The target was a MarR family winged helix-turn-helix transcriptional regulator from Rhodococcus.

Target sequence: MQLLDIHHRLGLEHRTLTRTIDSALRRHGLTHAKFEILDALVSATTAMAIVPLATKLQRHWTTTSSTVERLEAQGLVTRNKNPDNRRQSLVETTARGRAVYSAAQQSLLTLIESP

Starting nanobody, numbered sequentially along the chain: QVQLQESGGGLVQAGGSLRLSCAASGSTFSYFSMGWYRQAPGKEREFVAGIYWFGVTRYADSVKGRFTISRDNAKNTVYLQMNSLKPEDTAVYYCAVILVLGGLRLSFNIDAVNYWGQGTQVTVSS

This is the structural model for those sequences.
């Protein structure tokens, strides 16, 4: 019973938190979806293919692929052929992408720790 | 909805190392922060280390430089690497999930914890 009650409250607060996060991220040229991808790539410390990345984020691969394309257009990630499977592209962050991610982390920290 | 399973505790000599693991189920990307807490016999449970859902870490002063918290999002797992262990580190170590509720202020205060693991014993002999 307590876990179900917390789950419901988390759902309501999750939507409010999502809006607040999206507002803070917009200042860095990011959406929540873009930040999720950068966070996943930085956390993995290695390049990832689109389908494993989408699976990790519980998103459809087509949505993930579109977001990666936008990130690539911003210069925040690159896509390179997998040397072991030329039909597969691997995604990894650029130096600029890691810098934008770090700045976004700091903005989120400031937001969350503000009274 | 979030279930926590700790592992990695045990008996170790002073100066040694242990790595604790905590596997979480029911979440793959989380607005949850995760942390490690510990409780020695006769003492209050205290904060050890935490990691915000956006990747920033925090440590209790007594463990800074010796302990490192990290996460592996692919495995939904957080880790506590404990180096240079001292007898004073002897305690039951608990994994915890902390939600951002009611005003969005993150806190590693024990009262903010929403889910606890069952704990794993760490014993450091002199």
């Amino acid at each position: 019973m307590q876990l179900l009650d917390i789950h419901h409250r988390l759902g309501l607060e999750h939507r409010t938190l999502t809006r607040t996060i999206d507002s803070a991220l917009r200042r860095h040229g990011l959406t929540h979806a873009k930040f999720e991808i950068l966070d996943a790539l930085v956390s993995a410390t290695t390049a990832m293919a689109i389908v494993p990345l989408a699976t990790k984020l519980q998103r459809h691969w087509t949505t993930t692929s579109s977001t990666v394309e936008r990130l690539e257009a911003q210069g925040l990630v690159t896509r390179n052929k997998n040397p072991d499977n030329r039909r597969q592209s691997l995604v990894e962050t650029t130096a600029r992408g890691r810098a934008v991610y770090s700045a976004a982390q700091q903005s989120l920290l400031t937001l969350i720790e503000s009274p | 909805q979030v279930q926590l399973q700790e592992s990695g505790g045990g008996l170790v000599q002073a100066g040694g190392s242990l790595r604790l693991s905590c596997a979480a189920s029911g979440s793959t990307f989380s607005y949850f922060s995760m942390g490690w807490y510990r409780q020695a016999p006769g003492k209050e449970r205290e904060f050890v280390a935490g990691i915000y859902w956006f990747g920033v870490t925090r440590y209790a002063d007594s463990v800074k430089g010796r302990f490192t918290i990290s996460r592996d999002n692919a495995k939904n797992t957080v880790y506590l690497q404990m180096n240079s262990l001292k007898p004073e580190d002897t305690a039951v170590y608990y994994c915890a999930v902390i939600l951002v509720l009611g005003g969005l202020r993150l806190s590693f205060n024990i009262d903010a914890v929403n889910y606890w693991g069952q704990g794993t014993q760490v014993t450091v002999s002199s």

All structures and effects on binding described here were a prediction model's estimates, and none was measured.

The first variant changed the binder's tyrosine 31 to methionine and leucine 104 to phenylalanine. Tyr31, in CDR1, had rested against target Leu17, Ile21 and His32 and hydrogen-bonded to that histidine, while Leu104, in CDR3, only grazed target Ile112. The binder's predicted hold loosened, so the starting design remained the parent. No reliable pose emerged. Methionine lacks tyrosine's ring and hydroxyl, which may have mattered, though either replacement could have been responsible.

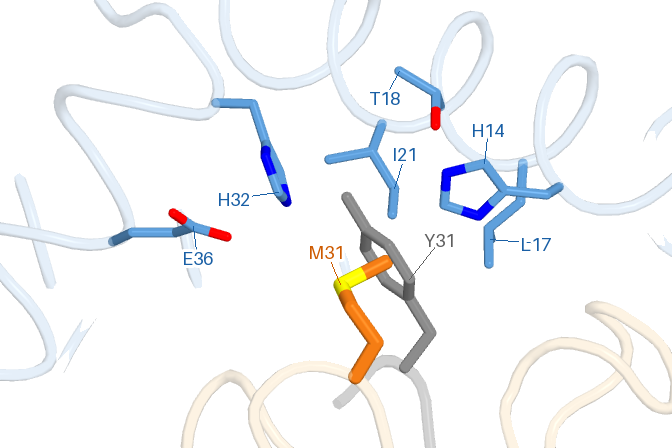
Tyrosine 31 to methionine and leucine 104 to phenylalanine, with old side chains gray, new ones orange, and target residues including Leu17, Ile21 and His32 blue. Each close-up shows one of several predicted models, with close polar atoms joined by dashes; the text goes by what most predictions agree on, which may be fewer bonds.

Next came threonine 28 to serine and phenylalanine 32 to serine, at CDR1 positions with no consistent target contact. These made the binder worse in the prediction and left its placement uncertain. Contacts did not explain this, but the old side chains may have supported the loop.

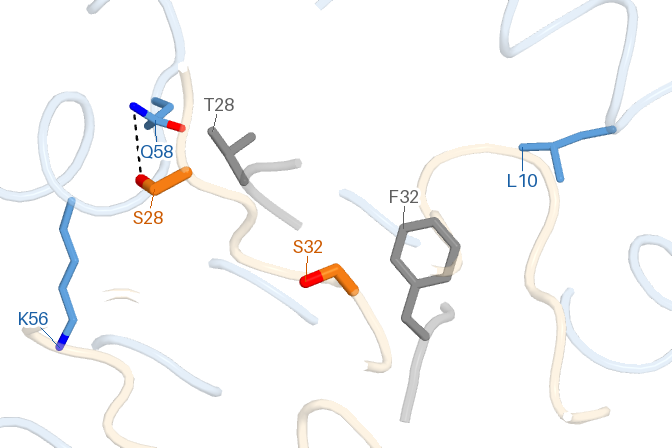
Threonine 28 and phenylalanine 32 to serine, with target Leu10, Lys56 and Gln58.

Phenylalanine 54 to threonine altered a CDR2 residue that lay against target Phe35, Leu108, Leu109 and Ile112, its backbone hydrogen-bonded to Gln105. This variant was predicted to perform worse than the parent and had no dependable pose. As a lone replacement, it implicated position 54 directly: a small, polar side chain probably could not cover that hydrophobic patch.

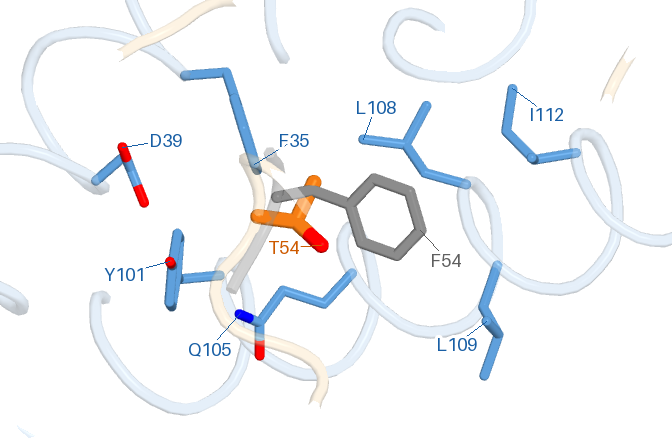
Phenylalanine 54 to threonine, overlaid on the parent's pose, with target Phe35, Leu108, Leu109 and Ile112.

Tyrosine 31 to leucine was paired with phenylalanine 32 to leucine. Only the tyrosine had steady contacts, with target Leu17, Ile21 and His32. Expected affinity decreased, and the model could not settle on a pose. Keeping both positions hydrophobic was apparently insufficient, perhaps because ring shape or the hydrogen bond to His32 counted too.

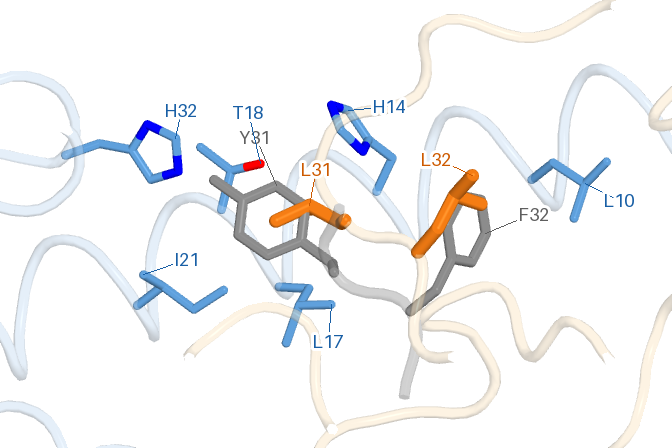
Tyrosine 31 and phenylalanine 32 to leucine, with target Leu17, Ile21 and His32.

Another variant combined phenylalanine 54 to serine, at the hydrophobic patch, with leucine 101 to phenylalanine, where CDR3 touched target Glu13. It was modelled as engaging less tightly than the parent, with no trustworthy pose. Given the threonine result, losing the ring at 54 could have been enough.

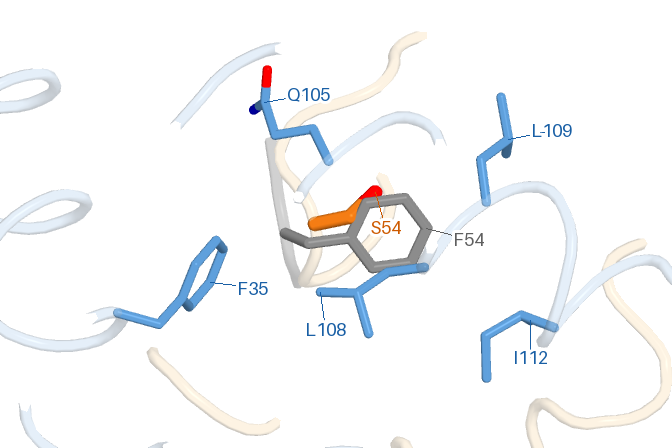
Phenylalanine 54 to serine, overlaid on the parent's pose, with target Phe35, Leu108 and Ile112.

Phenylalanine 32 to leucine returned alongside glycine 102 to proline, in CDR3. Neither original residue touched the target consistently. The computed hold loosened and the pose became uncertain. Proline may have restricted the loop, although every variant lacking Phe32 had fared poorly.

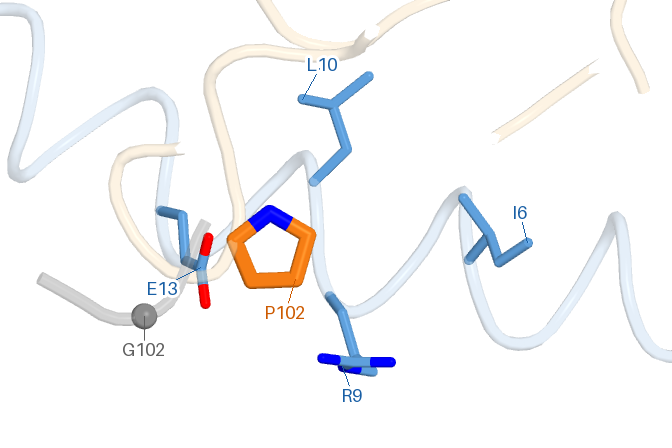
Glycine 102 to proline, overlaid on the parent's pose, with target Arg9, Leu10 and Glu13.

Tyrosine 52 to aspartate came with glycine 102 to alanine. Gly102 had no regular partner, whereas Tyr52, in CDR2, leaned on target Leu109 and hydrogen-bonded to Glu113. The pair worsened predicted binding and gave no clear pose. Aspartate would have put a negative charge near that glutamate, a plausible but unisolated cause.

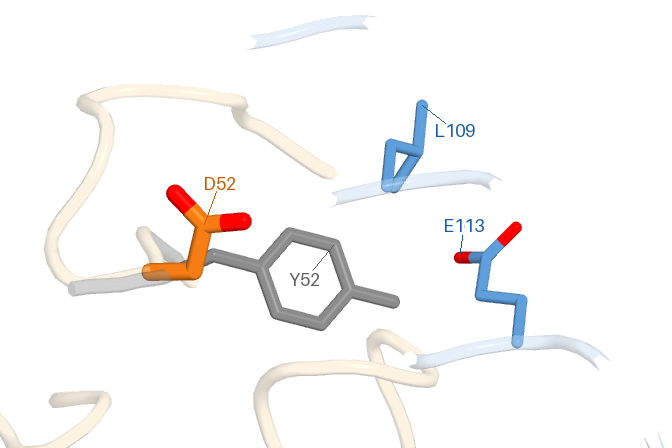
Tyrosine 52 to aspartate, overlaid on the parent's pose, with target Leu109 and Glu113.

Tyrosine 31 to methionine and phenylalanine 54 to methionine replaced the rings beside target His32 and Phe35, respectively. Against the target, this variant was predicted to fall below the parent, and it could not be placed confidently. Flexible hydrophobic chains seemed poor substitutes for flat, rigid rings at one or both sites.

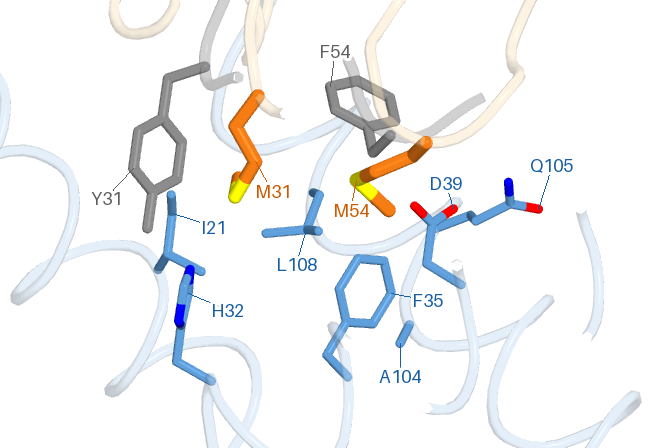
Tyrosine 31 and phenylalanine 54 to methionine, overlaid on the parent's pose, with target Ile21, His32, Phe35 and Leu108.

Glycine 55 to arginine changed a CDR2 residue that just brushed target Gln105. Expected affinity increased greatly, and this variant became the parent. Arg55 lay against target Asp39 and formed a salt bridge with it. The pose also shifted: the backbones of binder Ser30 and Tyr31 gained hydrogen bonds to target His14, and Tyr31 reached Thr18. The long, positive side chain probably supplied an anchor beside the hydrophobic patch, with the reseating of CDR1 perhaps adding to the gain.

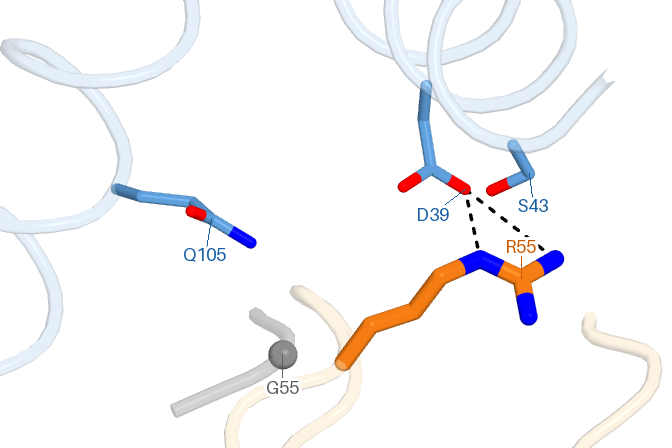
Glycine 55 to arginine, with target Asp39, Ser43 and Gln105.

On this parent, phenylalanine 29 to isoleucine accompanied phenylalanine 54 to serine. Phe29, in CDR1, had touched target His14, and Phe54 still covered its patch. Modelled engagement was far weaker, without a credible pose. Arg55 evidently could not compensate for losing both rings.

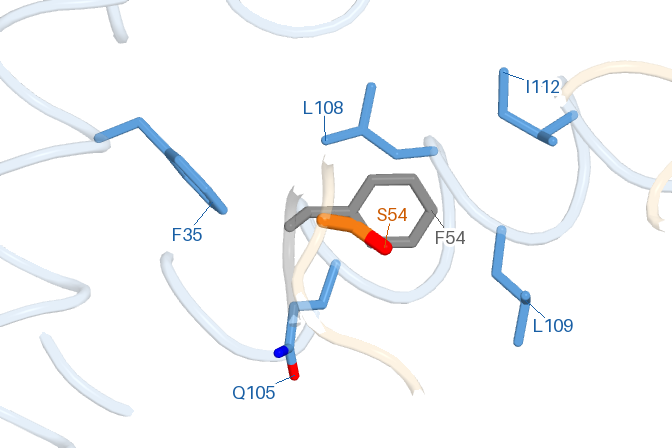
Phenylalanine 54 to serine, overlaid on the parent's pose, with target Phe35, Leu108 and Ile112.

Serine 33 to alanine, in CDR1, and alanine 112 to glycine, in CDR3, altered two binder residues without stable target contacts. The predicted hold tightened, and both were carried forward with Arg55. Neither new residue made steady contact either, but binder Trp53 traded target Phe35 and Leu108 for Ile112. The benefit was presumably indirect, perhaps through loop positioning, and could not be assigned to one replacement.

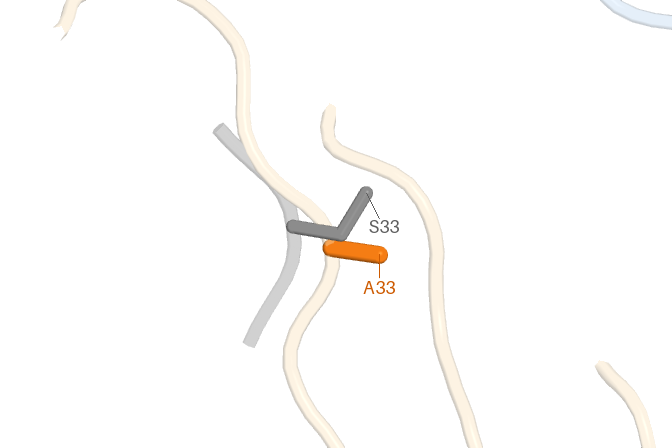
Serine 33 to alanine, with no target residue close enough to draw.

Tyrosine 115 to arginine replaced a CDR3 residue that skimmed target Leu10. This made the binder much worse in the prediction. Arg115 found no steady partner, and binder Trp53 moved from target Ile112 back to Phe35, among other small rearrangements. So marginal a contact hardly explained the drop; the ring may instead have supported CDR3.

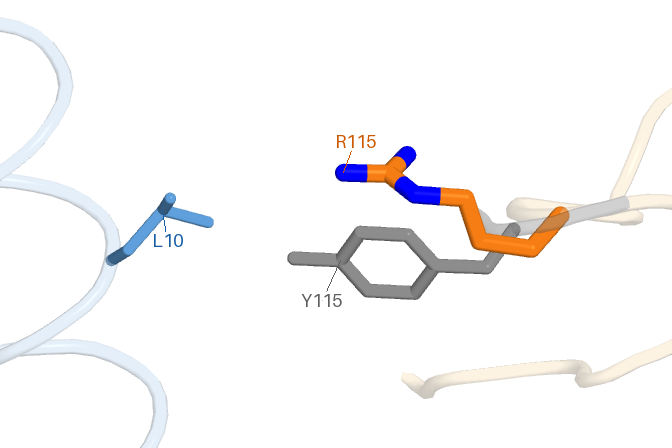
Tyrosine 115 to arginine, with target Leu10.

Phenylalanine 54 to tryptophan was joined by asparagine 114 to aspartate. Phe54 had occupied the hydrophobic patch, and Asn114, in CDR3, lightly touched target Leu10. The variant's computed performance was far below the parent's, with no reliable pose. Tryptophan may have been too bulky, though the added charge could also have contributed.

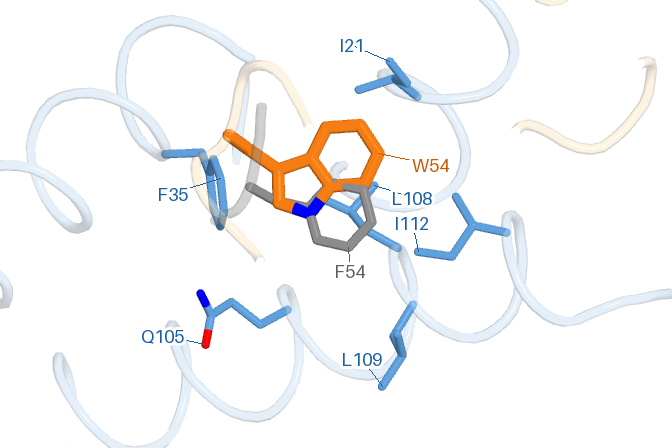
Phenylalanine 54 to tryptophan, with target Ile21, Phe35, Leu108 and Ile112.

Arginine 55 to glycine restored the original residue where arginine had formed a salt bridge with target Asp39 and a hydrogen bond with Ser43. Predicted affinity decreased. Glycine only grazed Gln105, and new contacts from binder Leu104 to target Leu17 and Leu111 did not make up the loss. This reversal supported a direct role for the arginine, which was retained.

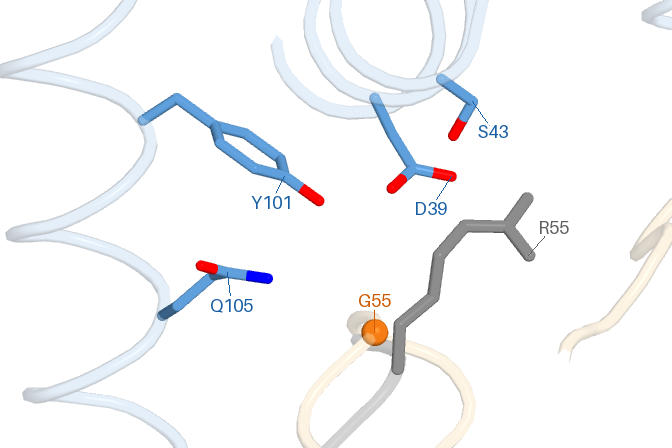
Arginine 55 to glycine, with target Asp39, Ser43 and Gln105.

Tyrosine 52 to asparagine and phenylalanine 54 to tyrosine were tried together. Tyr52 had contacted target Leu109, Ile112 and Glu113, hydrogen-bonding to the glutamate, while Phe54 covered the adjoining patch. The binder bearing both was predicted to engage far less tightly, and its pose was unresolved. Asparagine may have been too short, or the new hydroxyl at 54 unwelcome among hydrophobic residues.

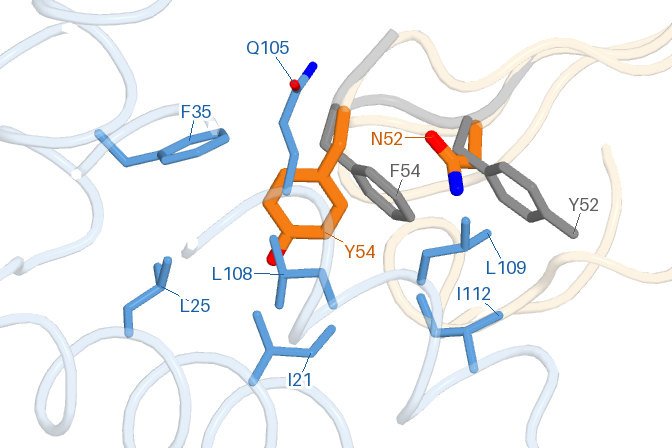
Phenylalanine 54 to tyrosine and tyrosine 52 to asparagine, overlaid on the parent's pose, with target Phe35, Leu109 and Ile112.

Glycine 102 to serine came with tyrosine 115 to phenylalanine. The glycine had brushed target Glu13 and Leu17, and the tyrosine Leu10. The modelled hold was about unchanged, so the parent stayed. Ser102 hydrogen-bonded to Glu13 through backbone and side chain, while Phe115 had no steady contact. Extra hydrogen bonds need not help, since they often just replace bonds to water. The tolerance of phenylalanine, unlike arginine, suggested that the ring at 115 mattered more than its hydroxyl.

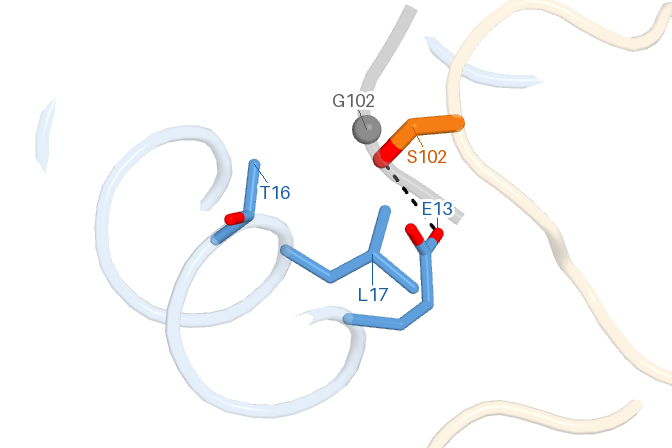
Glycine 102 to serine, with target Glu13, Thr16 and Leu17.

Arginine 58 to tyrosine and arginine 105 to tyrosine changed two residues facing the target's C-terminal tail. Arg58, in CDR2, had formed a salt bridge with Glu113. Arg105, in CDR3, had lain along Glu113, Ser114 and Pro115, hydrogen-bonding to the serine's backbone. The replacements made predicted binding much worse and left no convincing pose. This acidic end probably favored positive, flexible hydrogen-bond donors, though the two losses were not separated.

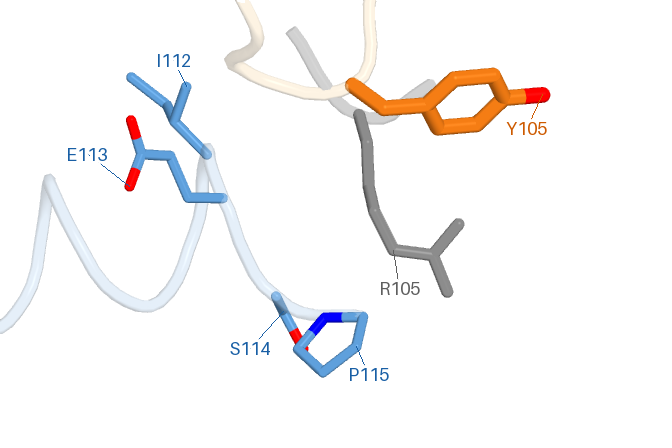
Arginine 105 to tyrosine, overlaid on the parent's pose, with target Glu113, Ser114 and Pro115.

Leucine 99 to arginine and valine 100 to alanine altered neighbors in CDR3. Leu99 had rested on target Leu10, and Val100 on Leu17 and Ile112. The variant was predicted to outperform the parent, and both replacements were kept. Arg99 made no steady contact and Ala100 merely grazed Leu17, so contacts did not explain the gain. A smaller residue at 100 may have eased crowding, but neither change was tested alone.

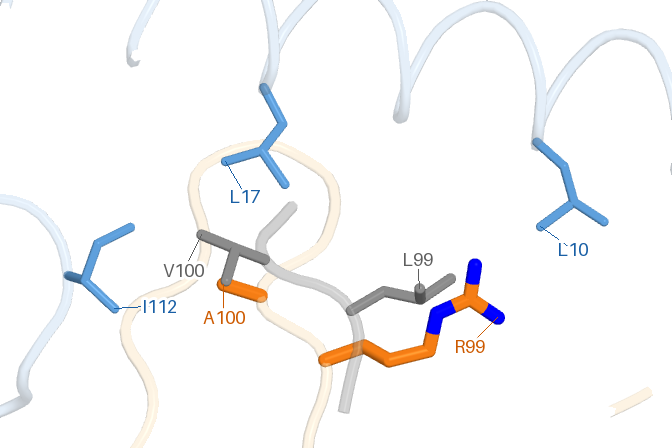
Leucine 99 to arginine and valine 100 to alanine, with target Leu10, Leu17 and Ile112.

That variant was the best overall, with a confidently modelled interface and far better predicted binding than the start. It carried Ala33, Arg55, Arg99, Ala100 and Gly112.

Final sequence: QVQLQESGGGLVQAGGSLRLSCAASGSTFSYFAMGWYRQAPGKEREFVAGIYWFRVTRYADSVKGRFTISRDNAKNTVYLQMNSLKPEDTAVYYCAVIRALGGLRLSFNIDGVNYWGQGTQVTVSS

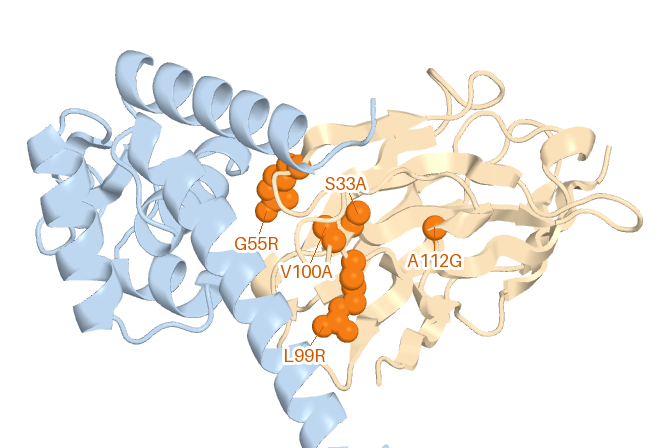
The final complex, with the target pale blue, the binder pale orange and side chains differing from the start as orange spheres.

For this target, the predictions favored an aromatic center with positive charges at its edges. The best-supported binder choices were phenylalanine at 54, against target Phe35, Leu108, Leu109 and Ile112, and arginine at 55, reaching target Asp39 and Ser43. Evidence from paired replacements also favored tyrosines at 31 and 52, combining packing with hydrogen bonds to target His32 and Glu113, and arginines at 58 and 105 for the target's tail. Binder Phe29, Trp53 and Leu106 added packing, though none was tested alone.

The predictions argued against shrinking or adding polarity to binder position 54, and gave no support for enlarging it. They also discouraged placing an acid near target Glu113, or removing the rings at binder positions 32 and 115 merely because they made little contact.